# Design review: a minibinder for a Microbulbifer DUF3261 domain-containing protein

Target sequence: MFGRLSACLWLLLLAGCSTQPQSQPQLRPLAPLLDGEPRQLTQHIVVQYRGEQRDLIGASLLAPEQLQVSLLTPQGVSLLDIHYDGREVTAQQHLGRSRQIPPRALLADMQLVYWPLEMLQRSLPAPWQLRESRAENTRLRQLFLRGTLYTEVRYSTVDIWRADVQLEQKVLDYGLSIRNL

Starting binder: QRELGDFEFEEEDFEEAKKASKKAFRLFKKELKKAPTPEERRKLFQGYLNMLRFFLRFLRASQ

All structures and outcomes described here were predicted by computation, and none was measured.

## F9→G/F45→A

The first mutant removed two aromatic rings from the binder. Loop residue F9 had rested against target H44, D55 and P74, and F45, in helix 2, had covered target A59, S60, L61 and Q68. Predicted binding strength shrank sharply, and the starting design was kept. No reliable bound arrangement emerged. Lost nonpolar contact was the likely cause, though neither change was tested alone.

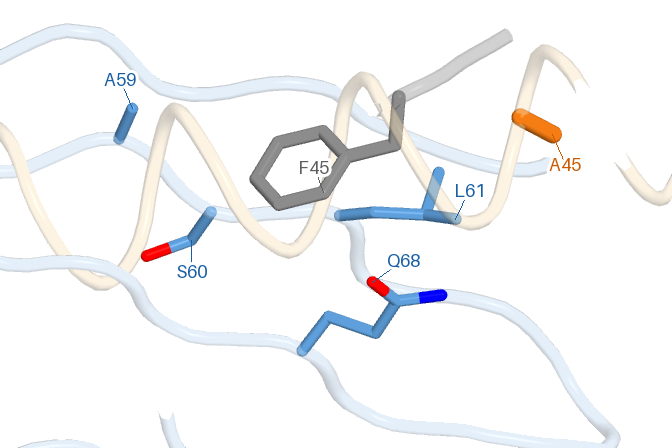
F45→A laid onto the earlier pose beside target A59, S60, L61 and Q68, with the old side chain gray, the new one orange and target residues blue. Each close-up shows one of several predicted models, with close polar atoms joined by dashes; the text counts only contacts that most of the models share.

## F25→K/F28→L

Both of these phenylalanines, in binder helix 1, had leaned on target Q40. The mutant was predicted to associate more readily than the starting design and became the best design so far. K25 and L28 both stayed against Q40, and K25 added a hydrogen bond to the backbone of target L181. Lysine may suit this spot because its chain supplies contact while its amine reaches a polar partner, but L28 could also have contributed.

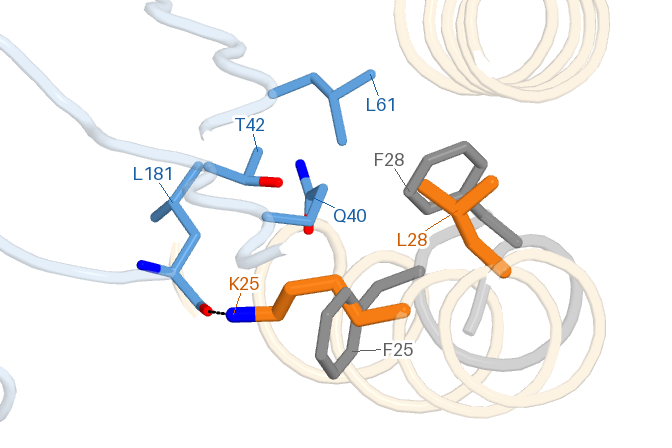
F25→K/F28→L with target Q40, T42, L61 and L181.

## G5→L/R60→V

Binder loop residue G5 had no lasting partner, while R60, in helix 2, lay against target Q75. Here the pair raised predicted binding, and both changes were carried forward. L5 grazed target R54, V60 stayed on Q75, and binder F14 gained contact with target N180. A less flexible loop or a more compact side chain beside Q75 might have helped; the two effects could not be separated.

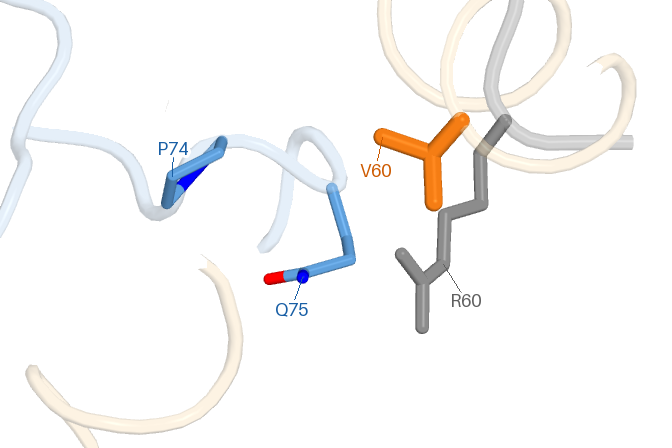
R60→V with target P74 and Q75.

## F45→K/L56→Y

In binder helix 2, F45 had covered target A59, S60, L61 and Q68, and L56 had met target I57 and G76. Introducing these changes greatly lowered predicted affinity, and they were dropped. The binder could not be placed with confidence. A charge on a largely nonpolar patch, a bulky ring in leucine's space, or both may have disrupted the fit.

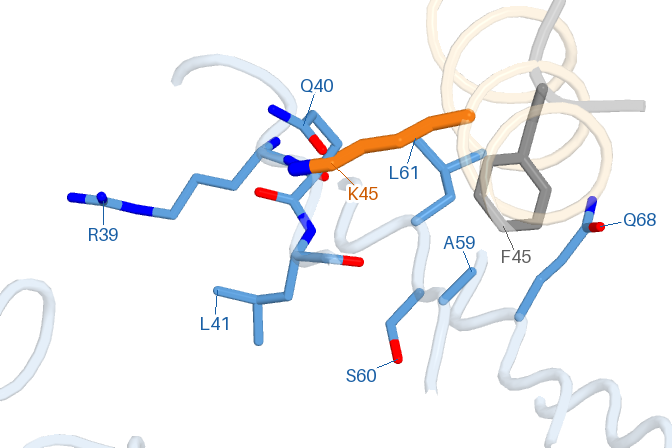
F45→K laid onto the earlier pose, near target Q40, A59, S60, L61 and Q68.

## P38→R/L49→Q

Binder P38, early in helix 2, had touched target E65 and hydrogen-bonded through its backbone to target Q66. Further along that helix, L49 had sat against target S70. Modelled binding strength fell far below that of the best design so far, and the mutant was set aside. With no trustworthy complex to inspect, the cause remained uncertain. Glutamine may have put an unsatisfied polar group into the interface, or arginine may have crowded the helix's start.

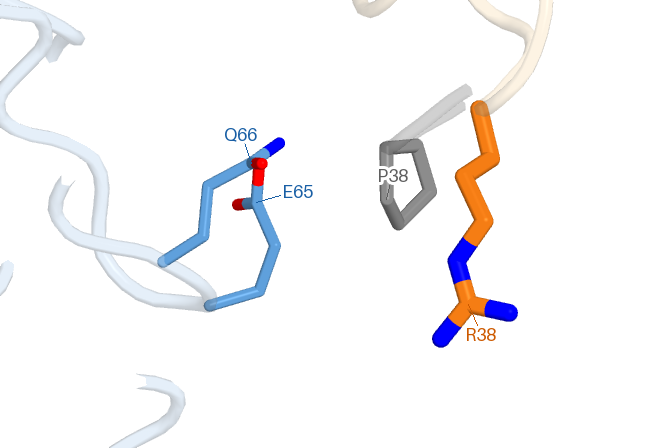
Binder P38→R laid onto the earlier pose, beside target E65 and Q66.

## Q1→W/V60→L

Q1, at the binder's N-terminus, had made no stable contact, and V60 in helix 2 had rested on target Q75. The mutant was expected to associate about as readily as the best design so far and was not adopted. W1 reached target L79 and L95, but L60 only brushed target P74, and binder R53 stopped packing against target G76. The gains and losses may have cancelled.

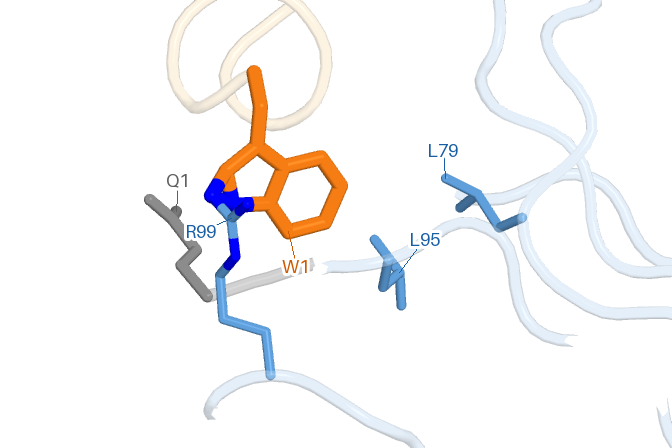
Q1→W with target L79, L95 and R99, the old binder laid onto the new pose.

## Q1→Y/Y48→E

This mutant changed the unengaged Q1 together with binder Y48, in helix 2, which had hydrogen-bonded to target T42. Here predicted binding dropped steeply, and neither change was kept. Y1 found no regular partner, and E48 only skimmed target Q40 and T42. The binder shifted: its S21 settled against target T42 and L181, hydrogen-bonding to T42, while its F14 and L32 lost target N180 and L61, respectively. Replacing tyrosine with a shorter, charged side chain seemed the likelier cause, although it was not isolated.

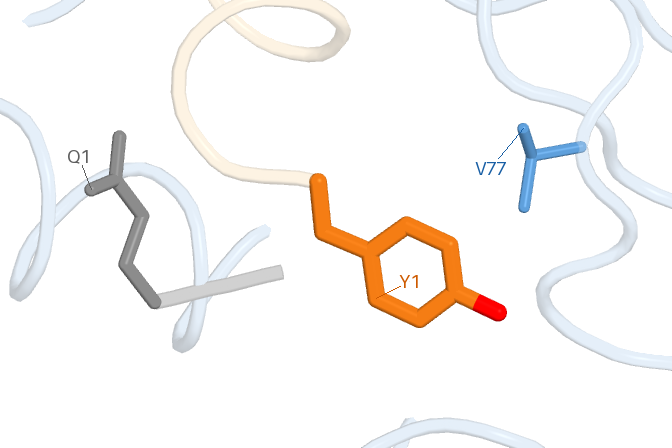
Q1→Y with target V77, the old binder laid onto the new pose.

## F7→M/L32→A

Binder loop residue F7 had lightly touched target D55, P74 and Q75, and L32, in helix 1, had lain against target L61. Introducing the pair lowered computed affinity, so it was discarded. M7 contacted Q75, but A32 had no consistent partner. Binder K25 lost its hydrogen bond to target L181, and binder F14 and L28 lost contacts, although binder R41, F45 and Y48 gained some. Alanine may have been too short to hold helix 1 in place, with M7's share unknown.

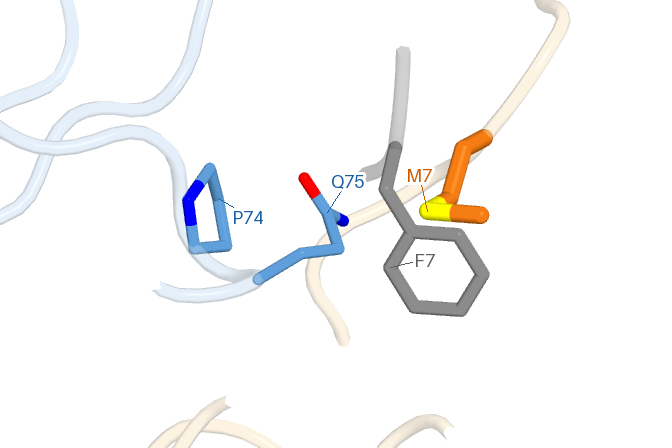
F7→M with target P74 and Q75.

## S21→G

S21, in binder helix 1, had only grazed target L181. For this mutant, predicted binding strength shrank, and serine stayed. G21 made no lasting contact, and binder F14 lost target N180. So faint an original contact explained little; glycine more probably loosened the helix.

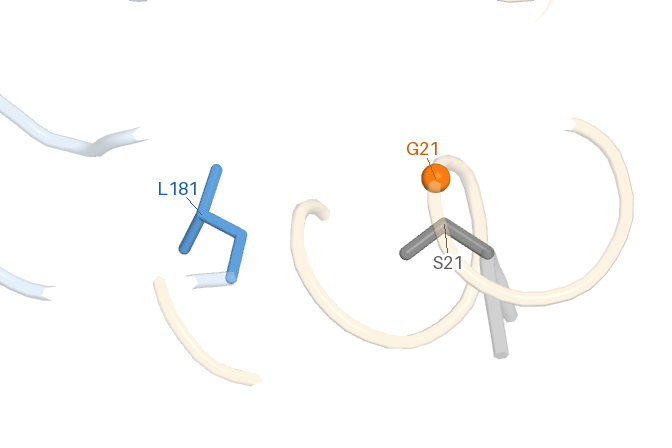
S21→G with target L181.

## L4→Y

L4, in the binder's N-terminal loop, had made glancing contact with target R54 and L79. The mutant was predicted to associate more readily and became the best design so far. Y4 settled against target L95. Its larger ring probably gave the loop a firmer hold on that nonpolar side chain than leucine had found nearby.

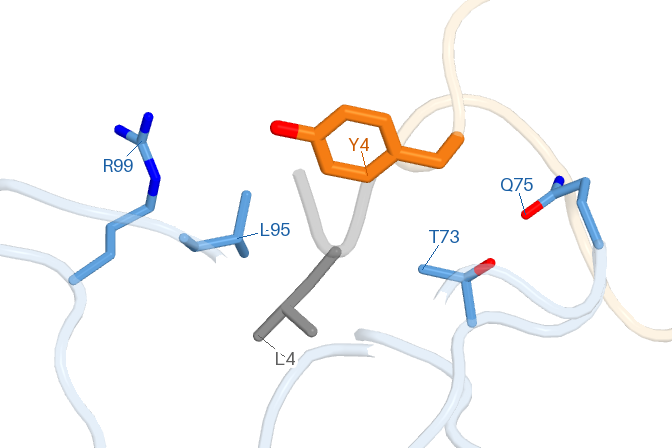
L4→Y with target T73, Q75, L95 and R99, the old binder laid onto the new pose.

## F9→Y

Binder loop residue F9 had nestled among target H44, D55, I57 and P74, with a backbone hydrogen bond to D55. Here the added hydroxyl lowered predicted binding, and phenylalanine was retained. Y9 lost I57 and the hydrogen bond, while binder F14 and L52 lost target N180 and T42, respectively. The site apparently could not accommodate a longer, polar-tipped ring without displacing the loop.

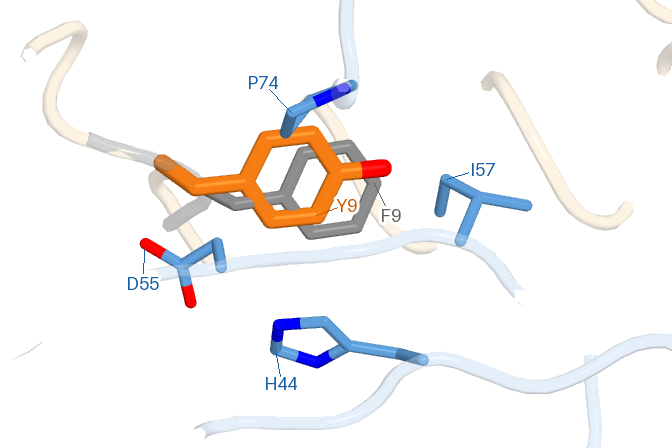
F9→Y with target H44, D55, I57 and P74.

## A17→F

A17, in binder helix 1, had just reached target L181. Introducing phenylalanine left predicted affinity about level, and the change was not carried forward. F17 lay against target I57 and L181, and binder L56 gained target P74, but binder F7, F14 and L52 lost contacts. The ring seemed to win its place at its neighbors' expense.

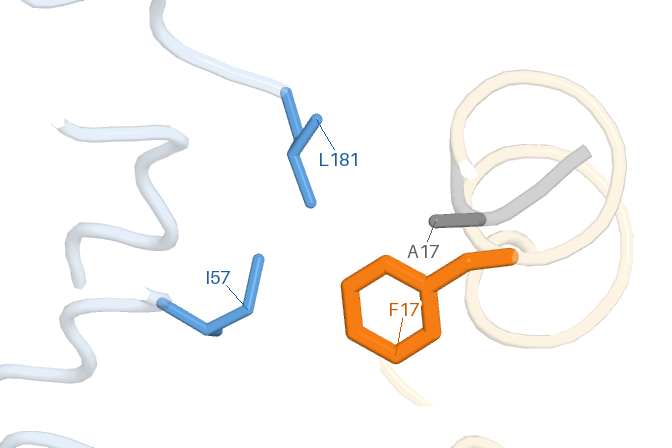
A17→F with target I57 and L181.

## L56→I

L56, in binder helix 2, had rested on target I57 and G76. For this mutant, computed binding strength shrank greatly, and leucine stayed. I56 kept both partners and added target Q75. Binder F7 lost Q75 and binder F14 lost target N180, while binder K25 and R42 made new contacts. These exchanges did not explain so large a drop. Isoleucine branches closer to the backbone, which may have suited the helix or the local fit poorly.

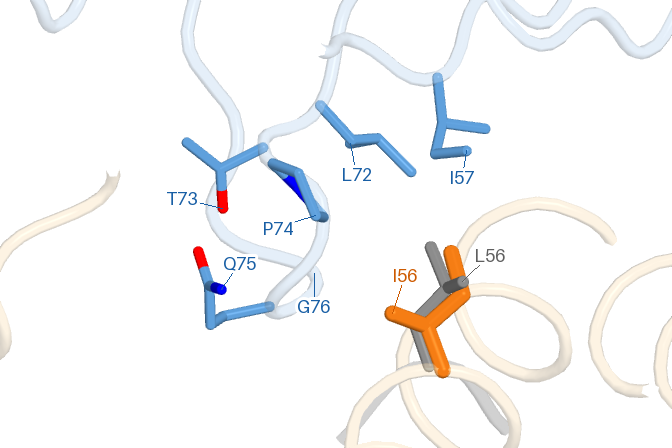
Binder L56→I with target I57, L72, P74, Q75 and G76.

## K18→E/L32→A

In binder helix 1, K18 had touched target L181, and L32 had bridged target P38 and L61. The mutant was predicted to associate far less readily and was dropped. E18 still met L181, but A32 again lacked a partner, and binder K25 and L28 left target Q40 as binder F45 and Y48 moved onto it. Both mutants containing L32→A thus pointed to a need for bulk there, without isolating it. Glutamate may also have been repelled by the carboxylate ending the target chain at L181.

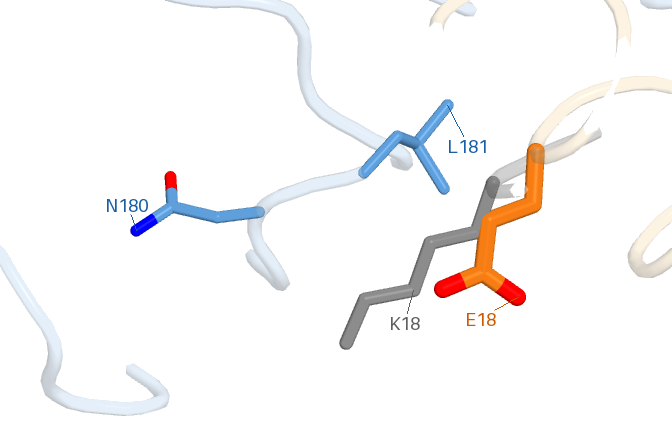
K18→E with target N180 and L181.

## D6→N/L32→M

Binder loop residue D6 had no regular partner, while binder L32 spanned target P38 and L61. Here predicted binding held about steady, and the best design so far was unchanged. M32 kept both contacts, and N6 reached target Q75. Binder F7 moved from target P74 and Q75 to target R54 and L56, forming a backbone-to-backbone hydrogen bond with target D55. Methionine appeared long and nonpolar enough to stand in for leucine.

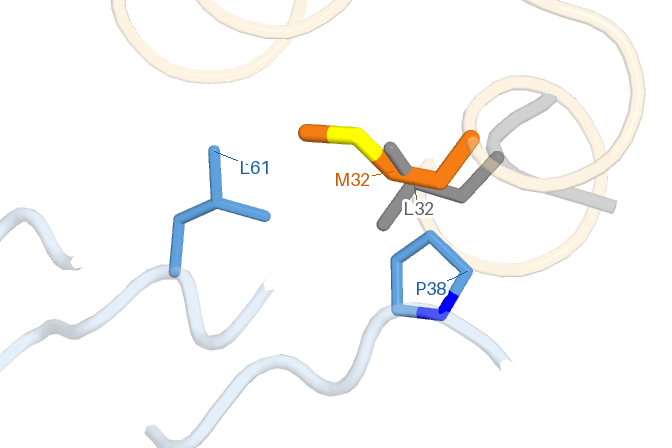
L32→M with target P38 and L61.

## P38→S

Binder P38, in helix 2, had contacted target E65 and made a backbone hydrogen bond to target Q66. Introducing serine roughly preserved modelled affinity, and proline was kept. S38 made both interactions, and binder K33 gained a salt bridge with target E37. Proline's ring therefore seemed dispensable, suggesting that P38→R/L49→Q had suffered from arginine itself or from the change at 49.

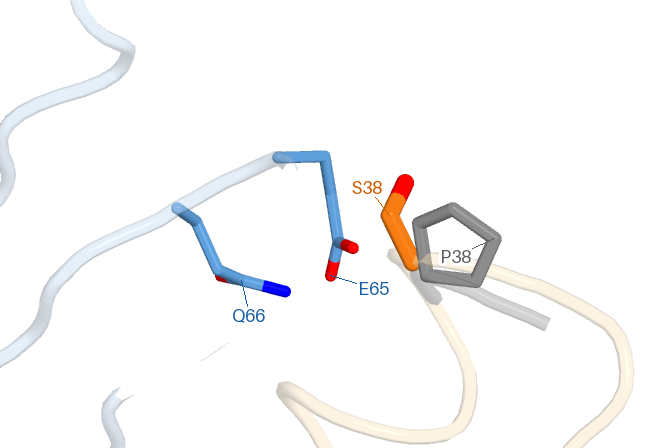
Binder P38→S with target E65 and Q66.

## F9→V

Binder F9 had anchored its loop on target H44, D55, I57 and P74. For the valine mutant, predicted binding strength declined, and the change was rejected. V9 retained only P74 and lost the backbone hydrogen bond to D55. Binder F14 moved toward the vacated site, giving up target R179 and N180. Valine was probably too small for a site where tyrosine had been too long or too polar.

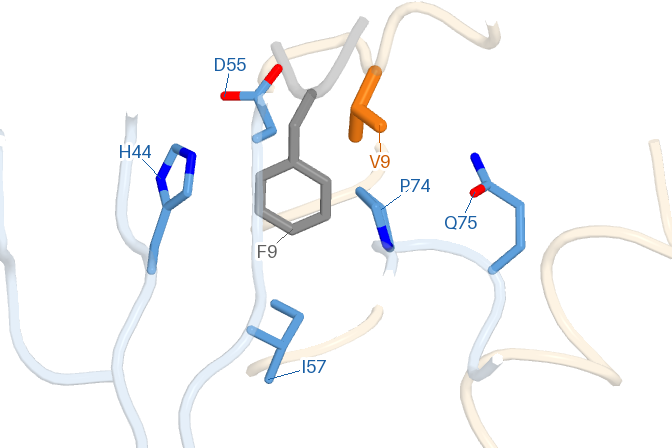
F9→V with target H44, D55, I57, P74 and Q75.

## R41→K

R41, in binder helix 2, had lain against target P38 and formed a salt bridge with target E65. The mutant was expected to associate less readily, and arginine stayed. K41 kept the salt bridge but lost target P38, and new contacts from binder R42 and Y48 did not compensate. Charge alone seemed insufficient: arginine's longer, flat-ended side chain may serve both partners at once.

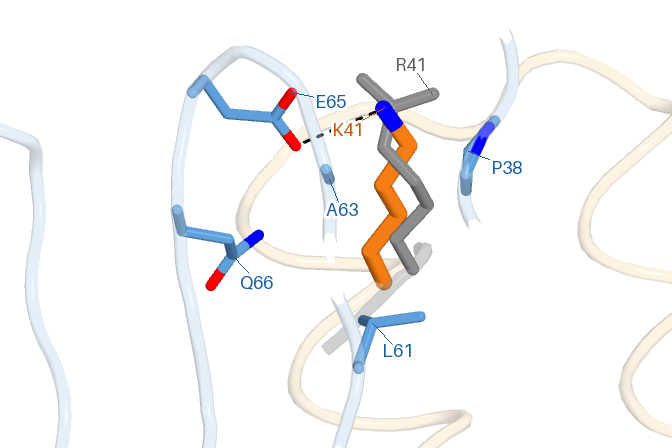
R41→K with target P38, L61, A63, E65 and Q66.

## The final design

The best design overall carried L4→Y/G5→L/F25→K/F28→L/R60→V. It was predicted to bind far better than the starting design, with a confidently modelled interface.

Final binder: QREYLDFEFEEEDFEEAKKASKKAKRLLKKELKKAPTPEERRKLFQGYLNMLRFFLRFLVASQ

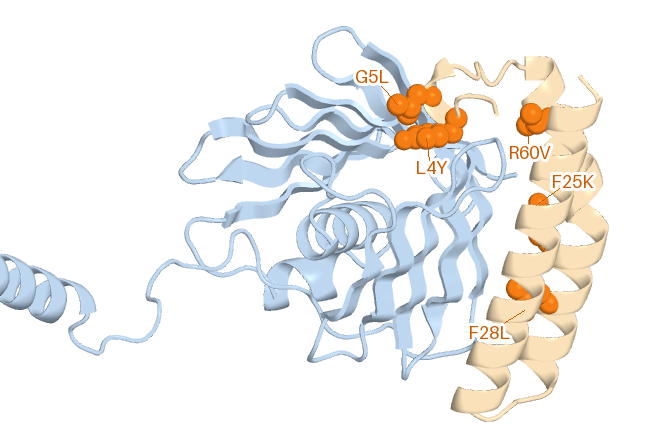
The final complex, with the target pale blue, the binder pale orange and side chains that differ from the start as orange spheres.

## What this target wants from a binder

The predictions favored a largely nonpolar binder face across the target's strands and adjoining loops. Single changes gave the clearest evidence: phenylalanine at binder position 9 against target H44, D55, I57 and P74; leucine at 56 against target I57 and G76; arginine at 41 between target P38 and E65; and tyrosine at 4 against target L95.

Paired changes gave less direct support to binder F45 over target A59–L61, binder L49 beside target S70, binder Y48 bonded to target T42, and a long nonpolar side chain at binder position 32. The binder pairs K25/L28 and L5/V60 were each favored as a unit, while serine at 38 and phenylalanine at 17 were tolerated without benefit.

The predictions argued against glycine at binder position 21 and against mutants that shortened 32 or 45, put charge at 45 or 48, reversed the charge at 18, or made 49 polar. They also favored caution with seemingly conservative changes, since F9→Y, R41→K and especially L56→I all weakened predicted binding.